Biochemist: The target is the LpdD-like chaperone-like domain-containing protein from Clostridium.

Target sequence: MIQINRKLNRIEIQLVAFDMGKDICIILTGGEAHLGSVTIGIQDYSPETFPIGTHKEYVITEMLGEILKKRYSGNFAICCGIHLDNITKEEISDITSLSCQMVEEMCLQLKMKE

Starting antibody Fv, numbered sequentially along each chain: VH: DVQLQESGPSLVKPSQTLSLTCSVTGDIIIFGYWSWIRKFPGNRLEYMGYVLFDDDTSYNPSLKSRISITRDTSKNQYYLDLNSVTTEDTATYYCANGKTAYWGQGTLVTVSA VL: DIVLTQSPATLSVTPGNSVSLSCRASQSVGIGLHWYQQKSHESPRLLIKAASYLMSGIPSRFSGSGSGTDFTLSINSVETEDFGMYFCQQNKDDTPTFGGGTKLEIK

A model of the two together, with the target as the first chain:
């Protein structure tokens, strides 16, 4: 199990990754936790993103799915729920950048296990 | 909500470069997949390619020698350049976000002498 | 390239009746098959993702089924607003392809 935490001002994001053999399940949460989007990567296929209702986390999980497709050979699931009241444009950018950095750190930790 | 609007010339001469702009408004700015798709006369759709947040691109192999997709985050815009057009490139051009999930209104481009 | 063949090319239906639209892929796409609606003078609208996942805001009379090479879009009790073009699209790799479309028209 990999756990990564990042804080920037009021933004607090946690990444938890569970090994499922050679596959991985990733949970990305922040603020008022919920499920806003799921992205699924299946070997030999492009990742598929499933927005939940009107939540906009699909932008995050979609981007992270592309990163993982390039850097991870197993199947994966990325679940994201991040909610901050009155979120600003700068905060959305910060959350996206932090999420990318956290997934990159996760990939480095997975590589060191090899 | 994200809104996408295509703009550019409606008429281009053969051998010229077709240049289109997608202007993006809304809550989410220039992250994820930013795509171009075109619809030919007769309702055939063709995925042209995308650009990502890190300027990584992927192009339809049939267009790879002629296509360029770029972005300008300061303007919330991304662009299609299609070189050396022929009458076969006459189509309605759409920009889209989420790869193919959210589409603009489309702009008809006619390639004619 | 993966070729998607849609049938029939045109489907005439009286509102209230149910229909099924077919999409066949030249090779397996797993569940990576999506359905779009395009009404006259509108842009395409994503209805169903990954063969059977109904997008938010799409009426429950729409459903999708299938995997591999054979896929079906079903419309239970067609309404007048449903007339238009329907396209399938595969997303197995970075170069999606589209089917030729099925026109759903009033009988």
């Amino acid at each position: 199990m990999i756990q990564i935490n990042r804080k920037l001002n009021r933004i607090e994001i946690q990444l938890v990754a569970f090994d499922m053999g050679k596959d991985i399940c990733i949970i990305l949460t922040g603020g008022e936790a919920h499920l806003g989007s799921v992205t699924i990567g299946i070997q030999d296929y492009s990742p598929e993103t499933f927005p939940i209702g009107t939540h906009k986390e699909y932008v995050i999980t979609e981007m992270l799915g592309e990163i993982l497709k390039k850097r991870y050979s197993g199947n994966f699931a990325i679940c994201c729920g991040i909610h901050l009241d009155n979120i600003t444009k700068e905060e959305i950018s910060d959350i996206t950048s932090l999420s990318c950095q956290m997934v990159e750190e996760m990939c480095l930790q997975l590589k060191m296990k090899e | 909500d994200v809104q996408l609007q295509e703009s550019g010339p409606s008429l281009v001469k053969p051998s010229q470069t077709l240049s289109l702009t997608c202007s993006v408004t809304g809550d989410i700015i220039i992250f994820g997949y930013w795509s171009w798709i075109r619809k030919f006369p007769g309702n055939r759709l063709e995925y042209m390619g995308y650009v990502l947040f890190d300027d990584d691109t992927s192009y339809n192999p049939s267009l790879k020698s002629r296509i360029s997709i770029t972005r300008d985050t300061s303007k919330n815009q991304y662009y299609l350049d299609l070189n050396s057009v022929t009458t076969e490139d006459t189509a309605t051009y759409y920009c889209a976000n989420g790869k193919t999930a959210y589409w603009g209104q489309g702009t008809l481009v006619t390639v004619s002498a | 390239d993966i070729v998607l063949t849609q049938s029939p090319a045109t489907l005439s239906v009286t509102p209230g009746n149910s229909v099924s639209l077919s999409c066949r892929a030249s090779q397996s796409v797993g569940i990576g098959l999506h359905w779009y609606q395009q009404k006259s003078h509108e842009s395409p609208r994503l209805l169903i993702k990954a063969a059977s996942y109904l997008m938010s805001g799409i009426p429950s009379r729409f459903s999708g089924s299938g995997s591999g090479t054979d896929f079906t879009l079903s419309i239970n009790s067609v309404e007048t607003e449903d007339f238009g073009m329907y396209f399938c699209q595969q997303n197995k790799d970075d170069t999606p392809t589209f089917g030729g479309g099925t026109k759903l028209e009033i009988k």

All structures and binding outcomes here are computed predictions, with nothing measured in an assay.

What happens with valine in place of both heavy-chain Tyr33 and Phe53, and histidine in place of light-chain Gly32?

Structural biologist: Predicted binding is essentially unchanged, so the starting design remains the template. The valines reach less of the target's helix: position 33 keeps Glu62 but loses Glu66, and position 53 keeps Met63 but loses Ile67. The histidine may compensate, lying against target Tyr45 and hydrogen-bonding to Glu48.

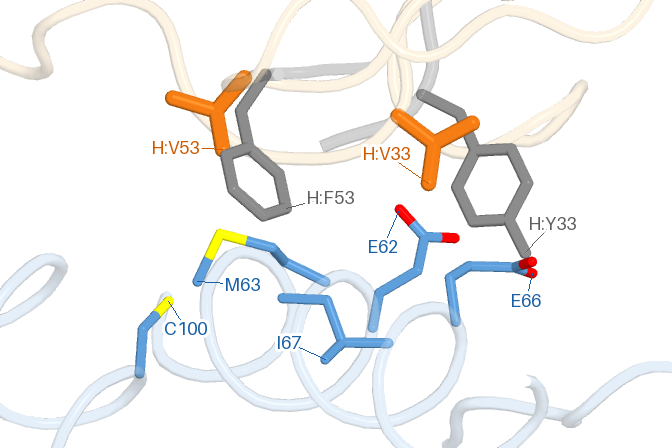
Valines in place of heavy-chain Tyr33 and Phe53 near target Glu62, Met63, Glu66 and Ile67, with old side chains gray, new ones orange and target residues blue. These views use one predicted model apiece and draw its polar contacts as dashes; the text counts only contacts that most of the models share.

Biochemist: And phenylalanine in place of heavy-chain Tyr33, with serine in place of heavy-chain Gly98?

Structural biologist: This variant outperforms the template in silico and replaces it. Phenylalanine still rests on target Glu62 and Glu66, though without tyrosine's hydrogen bond to Glu66. The serine makes no consistent contact, while heavy-chain Phe31 gains target Ile92. These contacts don't clearly explain the gain.

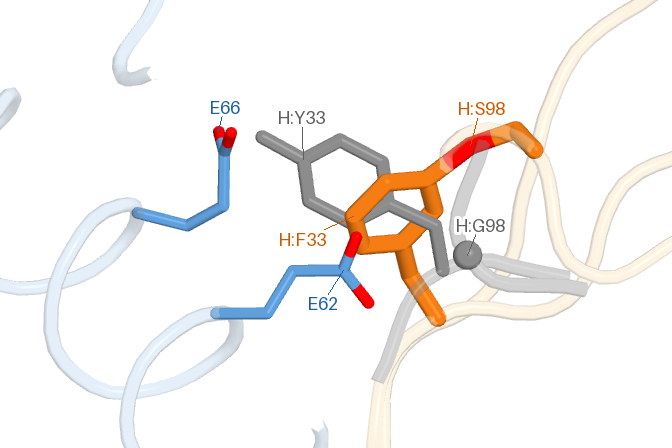
Phenylalanine in place of heavy-chain Tyr33 and serine in place of Gly98, with target Glu62 and Glu66.

Biochemist: What about isoleucine in place of light-chain Val29 and phenylalanine in place of light-chain Tyr53?

Structural biologist: It performs comparably in silico, and the template stays. Position 29 only grazes target Tyr45 either way. Phenylalanine keeps the contact with target Phe50 but cannot hydrogen-bond to the Pro51 backbone. That bond may be dispensable, or offset by new ones from light-chain Lys49 and Asn91.

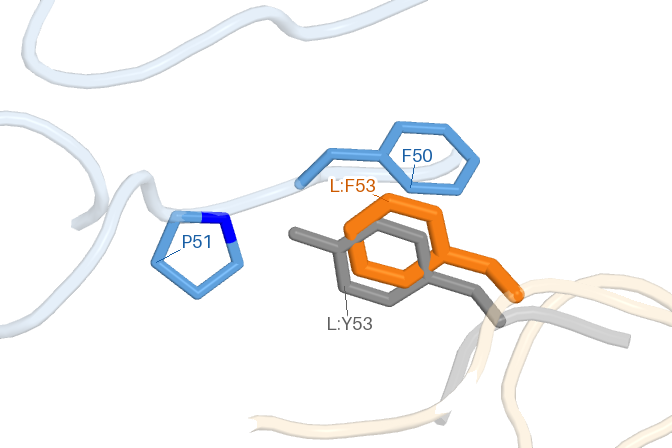
Phenylalanine in place of light-chain Tyr53, with target Phe50 and Pro51.

Biochemist: Suppose we have arginine in place of heavy-chain Lys99, asparagine in place of light-chain Lys49 and methionine in place of light-chain Tyr53.

Structural biologist: That is a far poorer predicted binder, and it is dropped. No reliable binding arrangement emerges. In the template, Lys99 is marginal, but Lys49 forms a salt bridge with target Glu48 and Tyr53 covers Phe50. Removing both the charge and the ring could loosen the hold on that strand.

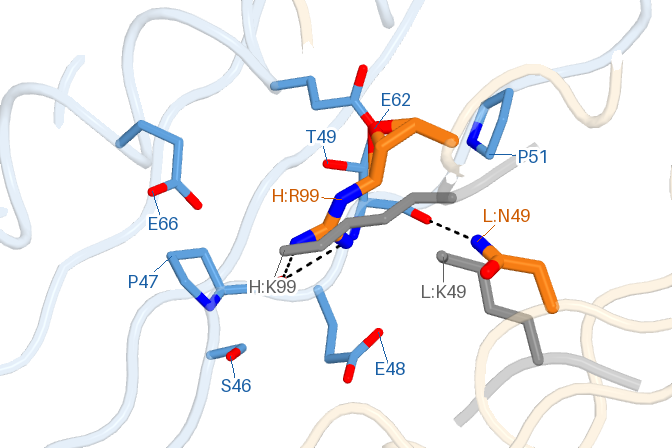
Arginine in place of heavy-chain Lys99 and asparagine in place of light-chain Lys49, with target Glu48, Thr49, Glu62 and Glu66.

Biochemist: How about glutamine in place of heavy-chain Tyr50, leucine in place of heavy-chain Phe53 and isoleucine in place of light-chain Tyr53?

Structural biologist: It badly underperforms in silico and is discarded, with no trustworthy model of the complex. Three rings disappear together: one brushing target Glu66, one against Met63 and one against Phe50. Valine was tolerated at heavy-chain 53, so losing that ring alone is an unlikely explanation.

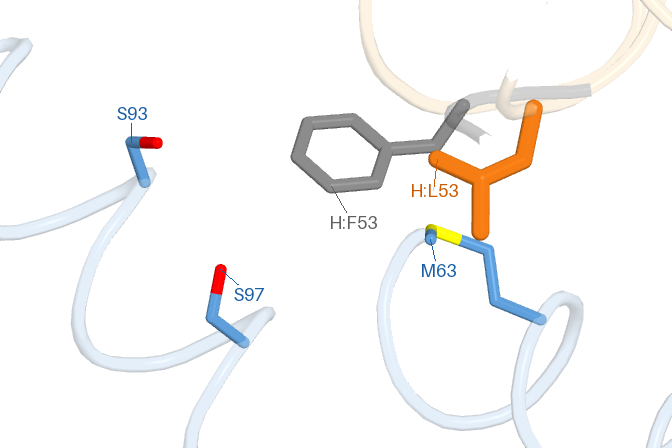
Leucine in place of heavy-chain Phe53, with target Met63, Ser93 and Ser97.

Biochemist: Within the heavy chain, what about methionine in place of both Gly26 and Tyr102, and leucine in place of Gly32?

Structural biologist: Predicted binding holds level, so the template is kept. Met26 and Leu32 merely skim target Lys56 and Glu62, respectively, so their bulk adds little contact. Met102 loses most of tyrosine's packing against target Tyr58, while heavy-chain Asp54 gains a salt bridge with target Lys70.

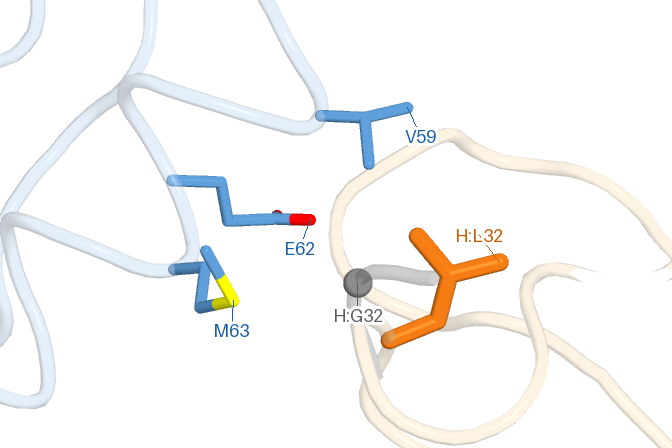
Leucine in place of heavy-chain Gly32, with target Val59, Glu62 and Met63.

Biochemist: And glutamate in place of heavy-chain Asp54, with phenylalanine in place of light-chain Tyr53?

Structural biologist: Neither a better nor a poorer predicted binder, it leaves the template standing. Neither acid at position 54 engages the target consistently. Phenylalanine again retains target Phe50 without the Pro51 hydrogen bond, which strengthens the inference that the hydroxyl is optional.

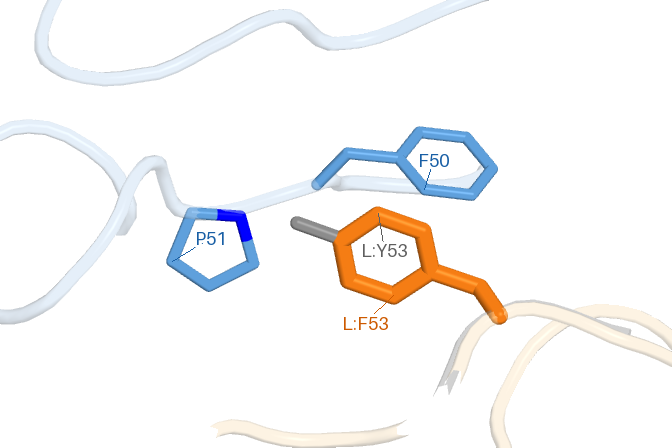
Phenylalanine in place of light-chain Tyr53, beside target Phe50 and Pro51.

Biochemist: What comes of arginine in place of heavy-chain Lys99 and serine in place of light-chain Gly30?

Structural biologist: The variant matches the template in silico and is not adopted. Arginine's longer reach gives a salt bridge with target Glu66, which lysine hardly contacted, and serine settles against target Tyr45. Heavy-chain Phe31 loses target Ile92, however. Added contacts need not bring a net gain.

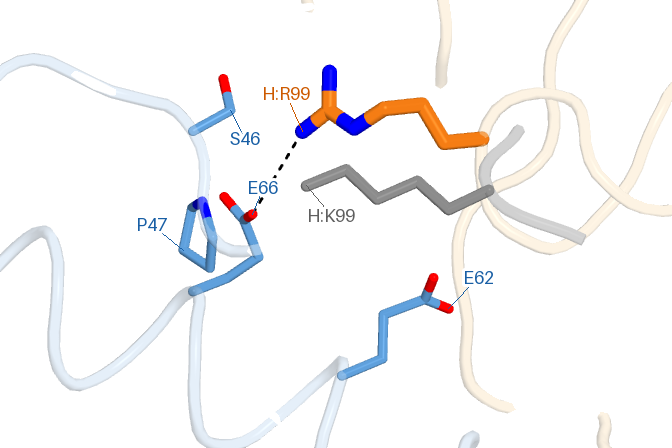
Arginine in place of heavy-chain Lys99, with target Ser46, Pro47, Glu62 and Glu66.

Biochemist: Consider lysine in place of Ile28, glutamate in place of Asp56 and leucine in place of Thr100, all heavy-chain.

Structural biologist: Predicted binding is much poorer, so none is kept. The complex cannot be modelled with confidence. Ile28 lay against target Ile92, and a lysine there might be repelled by nearby target Lys89. Asp56 paired with target Lys70, and Thr100 skirted Tyr58 and Glu62, so a longer acid or bulkier side chain could also fit badly.

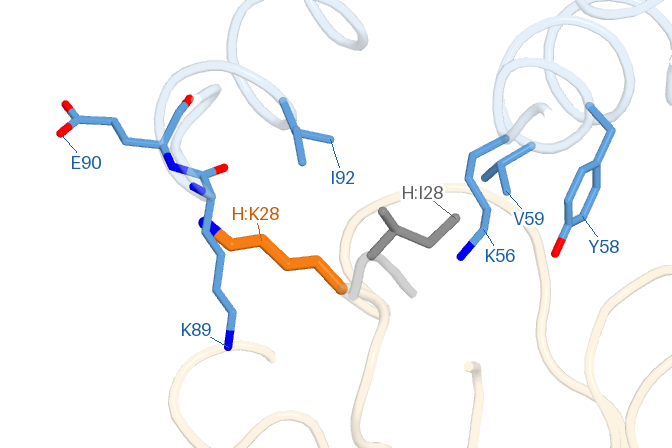
Lysine in place of heavy-chain Ile28, overlaid on the template's pose, with target Lys56, Lys89 and Ile92.

Biochemist: In the light chain, what about glutamate in place of Ser28, valine in place of Gly30 and leucine in place of Tyr53?

Structural biologist: There is no real change in silico, or to the template. Position 28 stays peripheral, while Val30 packs against target Tyr45 and makes a backbone hydrogen bond with it. Leucine loses the bond to target Pro51 but still covers Phe50, suggesting that a nonaromatic hydrophobic side chain can serve.

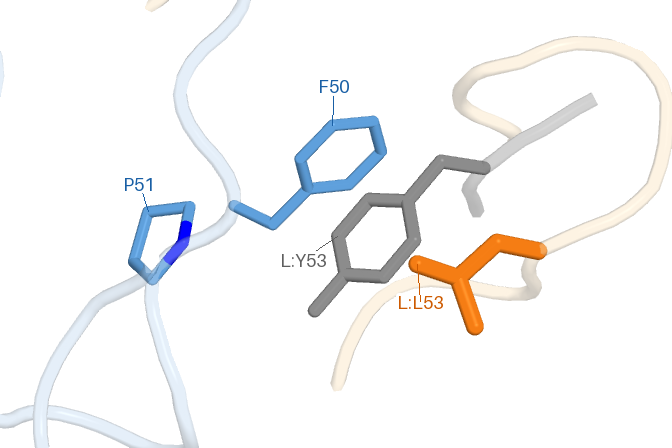
Leucine in place of light-chain Tyr53, with target Phe50 and Pro51.

Biochemist: And serine in place of heavy-chain Ile28, tyrosine in place of heavy-chain Phe33 and tryptophan in place of light-chain Tyr53?

Structural biologist: It is about as good a predicted binder, and the template carries on. Serine gives up target Ile92, while tyrosine restores the hydrogen bond to Glu66. Tryptophan trades the bond to target Pro51 for packing across both Phe50 and Ile52. Gains and losses may cancel.

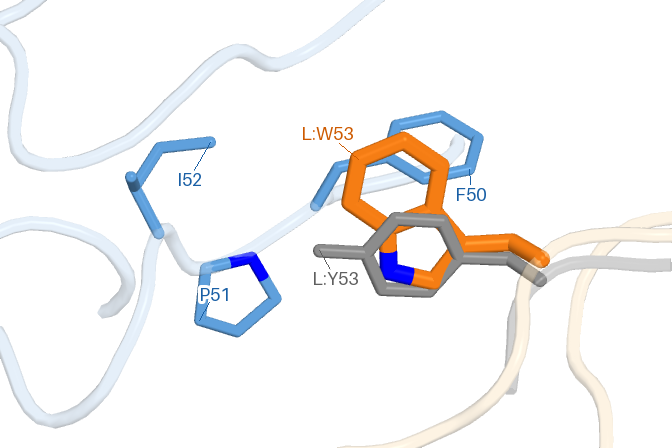
Tryptophan in place of light-chain Tyr53, with target Phe50, Pro51 and Ile52.

Biochemist: What about arginine in place of heavy-chain Lys99 with tryptophan in place of light-chain Lys92?

Structural biologist: This one underperforms heavily in silico and is set aside, lacking any dependable pose. The arginine was tolerated earlier, so suspicion falls on the tryptophan. Lys92 lies along target Tyr45 and hydrogen-bonds with Ser46 through backbone atoms, a close fit that a bulky ring could disrupt.

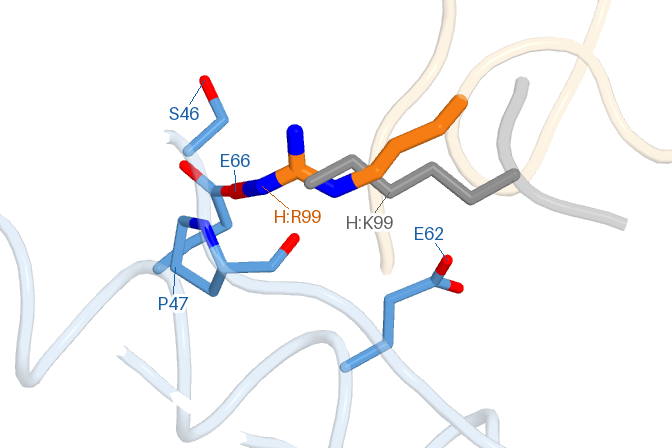
Arginine in place of heavy-chain Lys99, beside target Ser46, Glu62 and Glu66.

Biochemist: Take tryptophan in place of heavy-chain Phe31, phenylalanine in place of light-chain Gly30 and arginine in place of light-chain Ala50.

Structural biologist: The result is a far poorer predicted binder with no convincing placement, so the template remains. Phe31 nestled among target Val59, Ile92 and Thr96, Gly30 was beside Tyr45, and Ala50 sat against Phe50. All three grow, so crowding is plausible, though no single mutation can be blamed.

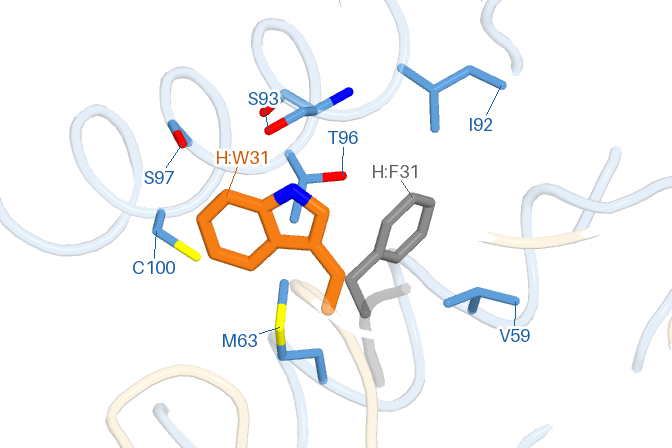
Tryptophan in place of heavy-chain Phe31, overlaid on the template's pose, with target Val59, Met63, Ile92 and Thr96.

Biochemist: How about leucine in place of heavy-chain Ala101, and serine in place of both light-chain Gly32 and Asn91?

Structural biologist: It is a better predicted binder and becomes the template. Leucine reaches target Tyr58, which alanine did not. Ser91 exchanges a backbone hydrogen bond with target Ser46 for a bond to Glu48, and Ser32 lightly touches Tyr45 and Glu48. Hydrophobic cover for the ring and a hydroxyl for the carboxylate could both help.

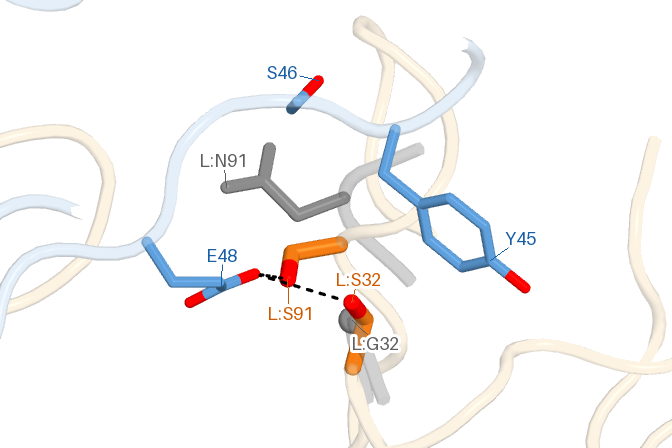
Serines in place of light-chain Asn91 and Gly32, with target Tyr45, Ser46 and Glu48.

Biochemist: And tryptophan in place of heavy-chain Ile28, asparagine in place of heavy-chain Leu52 and lysine in place of light-chain Asp94?

Structural biologist: The variant outperforms the template in silico, and all three mutations are kept. Tryptophan offers a broader surface to target Lys89 and Ser93, which isoleucine also contacted. Asparagine largely releases target Glu66, which heavy-chain Phe53 picks up. Lys94 forfeits a salt bridge with target Lys69 and just grazes Ser46. Positive charge may suit this largely acidic surface, but the contributions aren't separable.

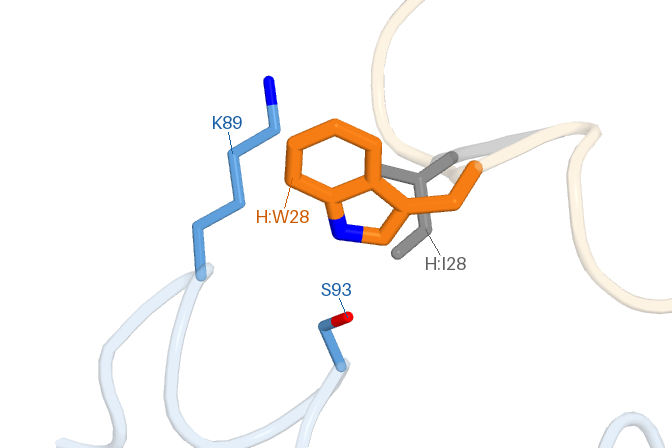
Tryptophan in place of heavy-chain Ile28, with target Lys89 and Ser93.

Biochemist: Which design is best overall?

Structural biologist: That one, a far better predicted binder than the start, although its modelled interface is only moderately confident.

Its sequence: VH: DVQLQESGPSLVKPSQTLSLTCSVTGDWIIFGFWSWIRKFPGNRLEYMGYVNFDDDTSYNPSLKSRISITRDTSKNQYYLDLNSVTTEDTATYYCANSKTLYWGQGTLVTVSA VL: DIVLTQSPATLSVTPGNSVSLSCRASQSVGISLHWYQQKSHESPRLLIKAASYLMSGIPSRFSGSGSGTDFTLSINSVETEDFGMYFCQQSKDKTPTFGGGTKLEIK

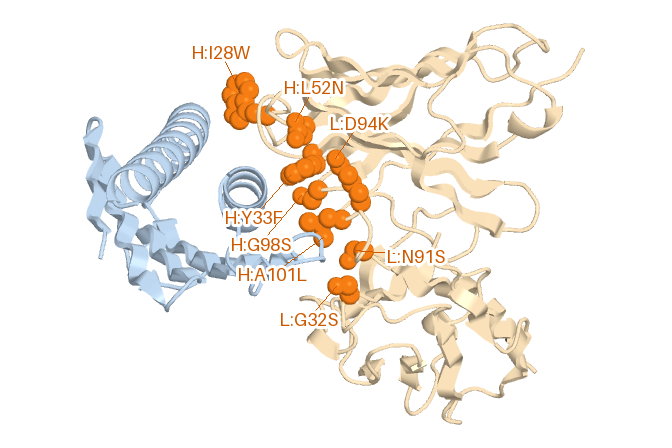
The whole final complex, with the target pale blue, the binder pale orange and side chains that differ from the start as orange spheres.

Biochemist: So what does this target want?

Structural biologist: On its helices, the predictions favor heavy-chain aromatics: Trp28 against target Lys89 and Ser93, Phe31 against Met63, Ser93 and Thr96, Phe33 over Glu62 and Glu66, and Phe53 against Met63, Glu66 and Ile67. Heavy-chain Leu101 covers target Tyr58, Ser98 hydrogen-bonds to Glu62, and Asp56 pairs with Lys70.

Along the strand and loop, they favor light-chain Lys49, Ser32 and Ser91 as charged and hydroxyl partners for target Glu48. Small light-chain Ala50 and a large hydrophobic side chain at 53 meet target Phe50, Met55 covers Pro51, and Lys92 holds Tyr45 and Ser46.

They argue against bulk at light-chain 92. More tentatively, since these mutations came in groups, avoid removing the charge at light-chain 49, placing lysine at heavy-chain 28, enlarging heavy-chain Phe31 or light-chain Ala50, and stripping several aromatic rings at once.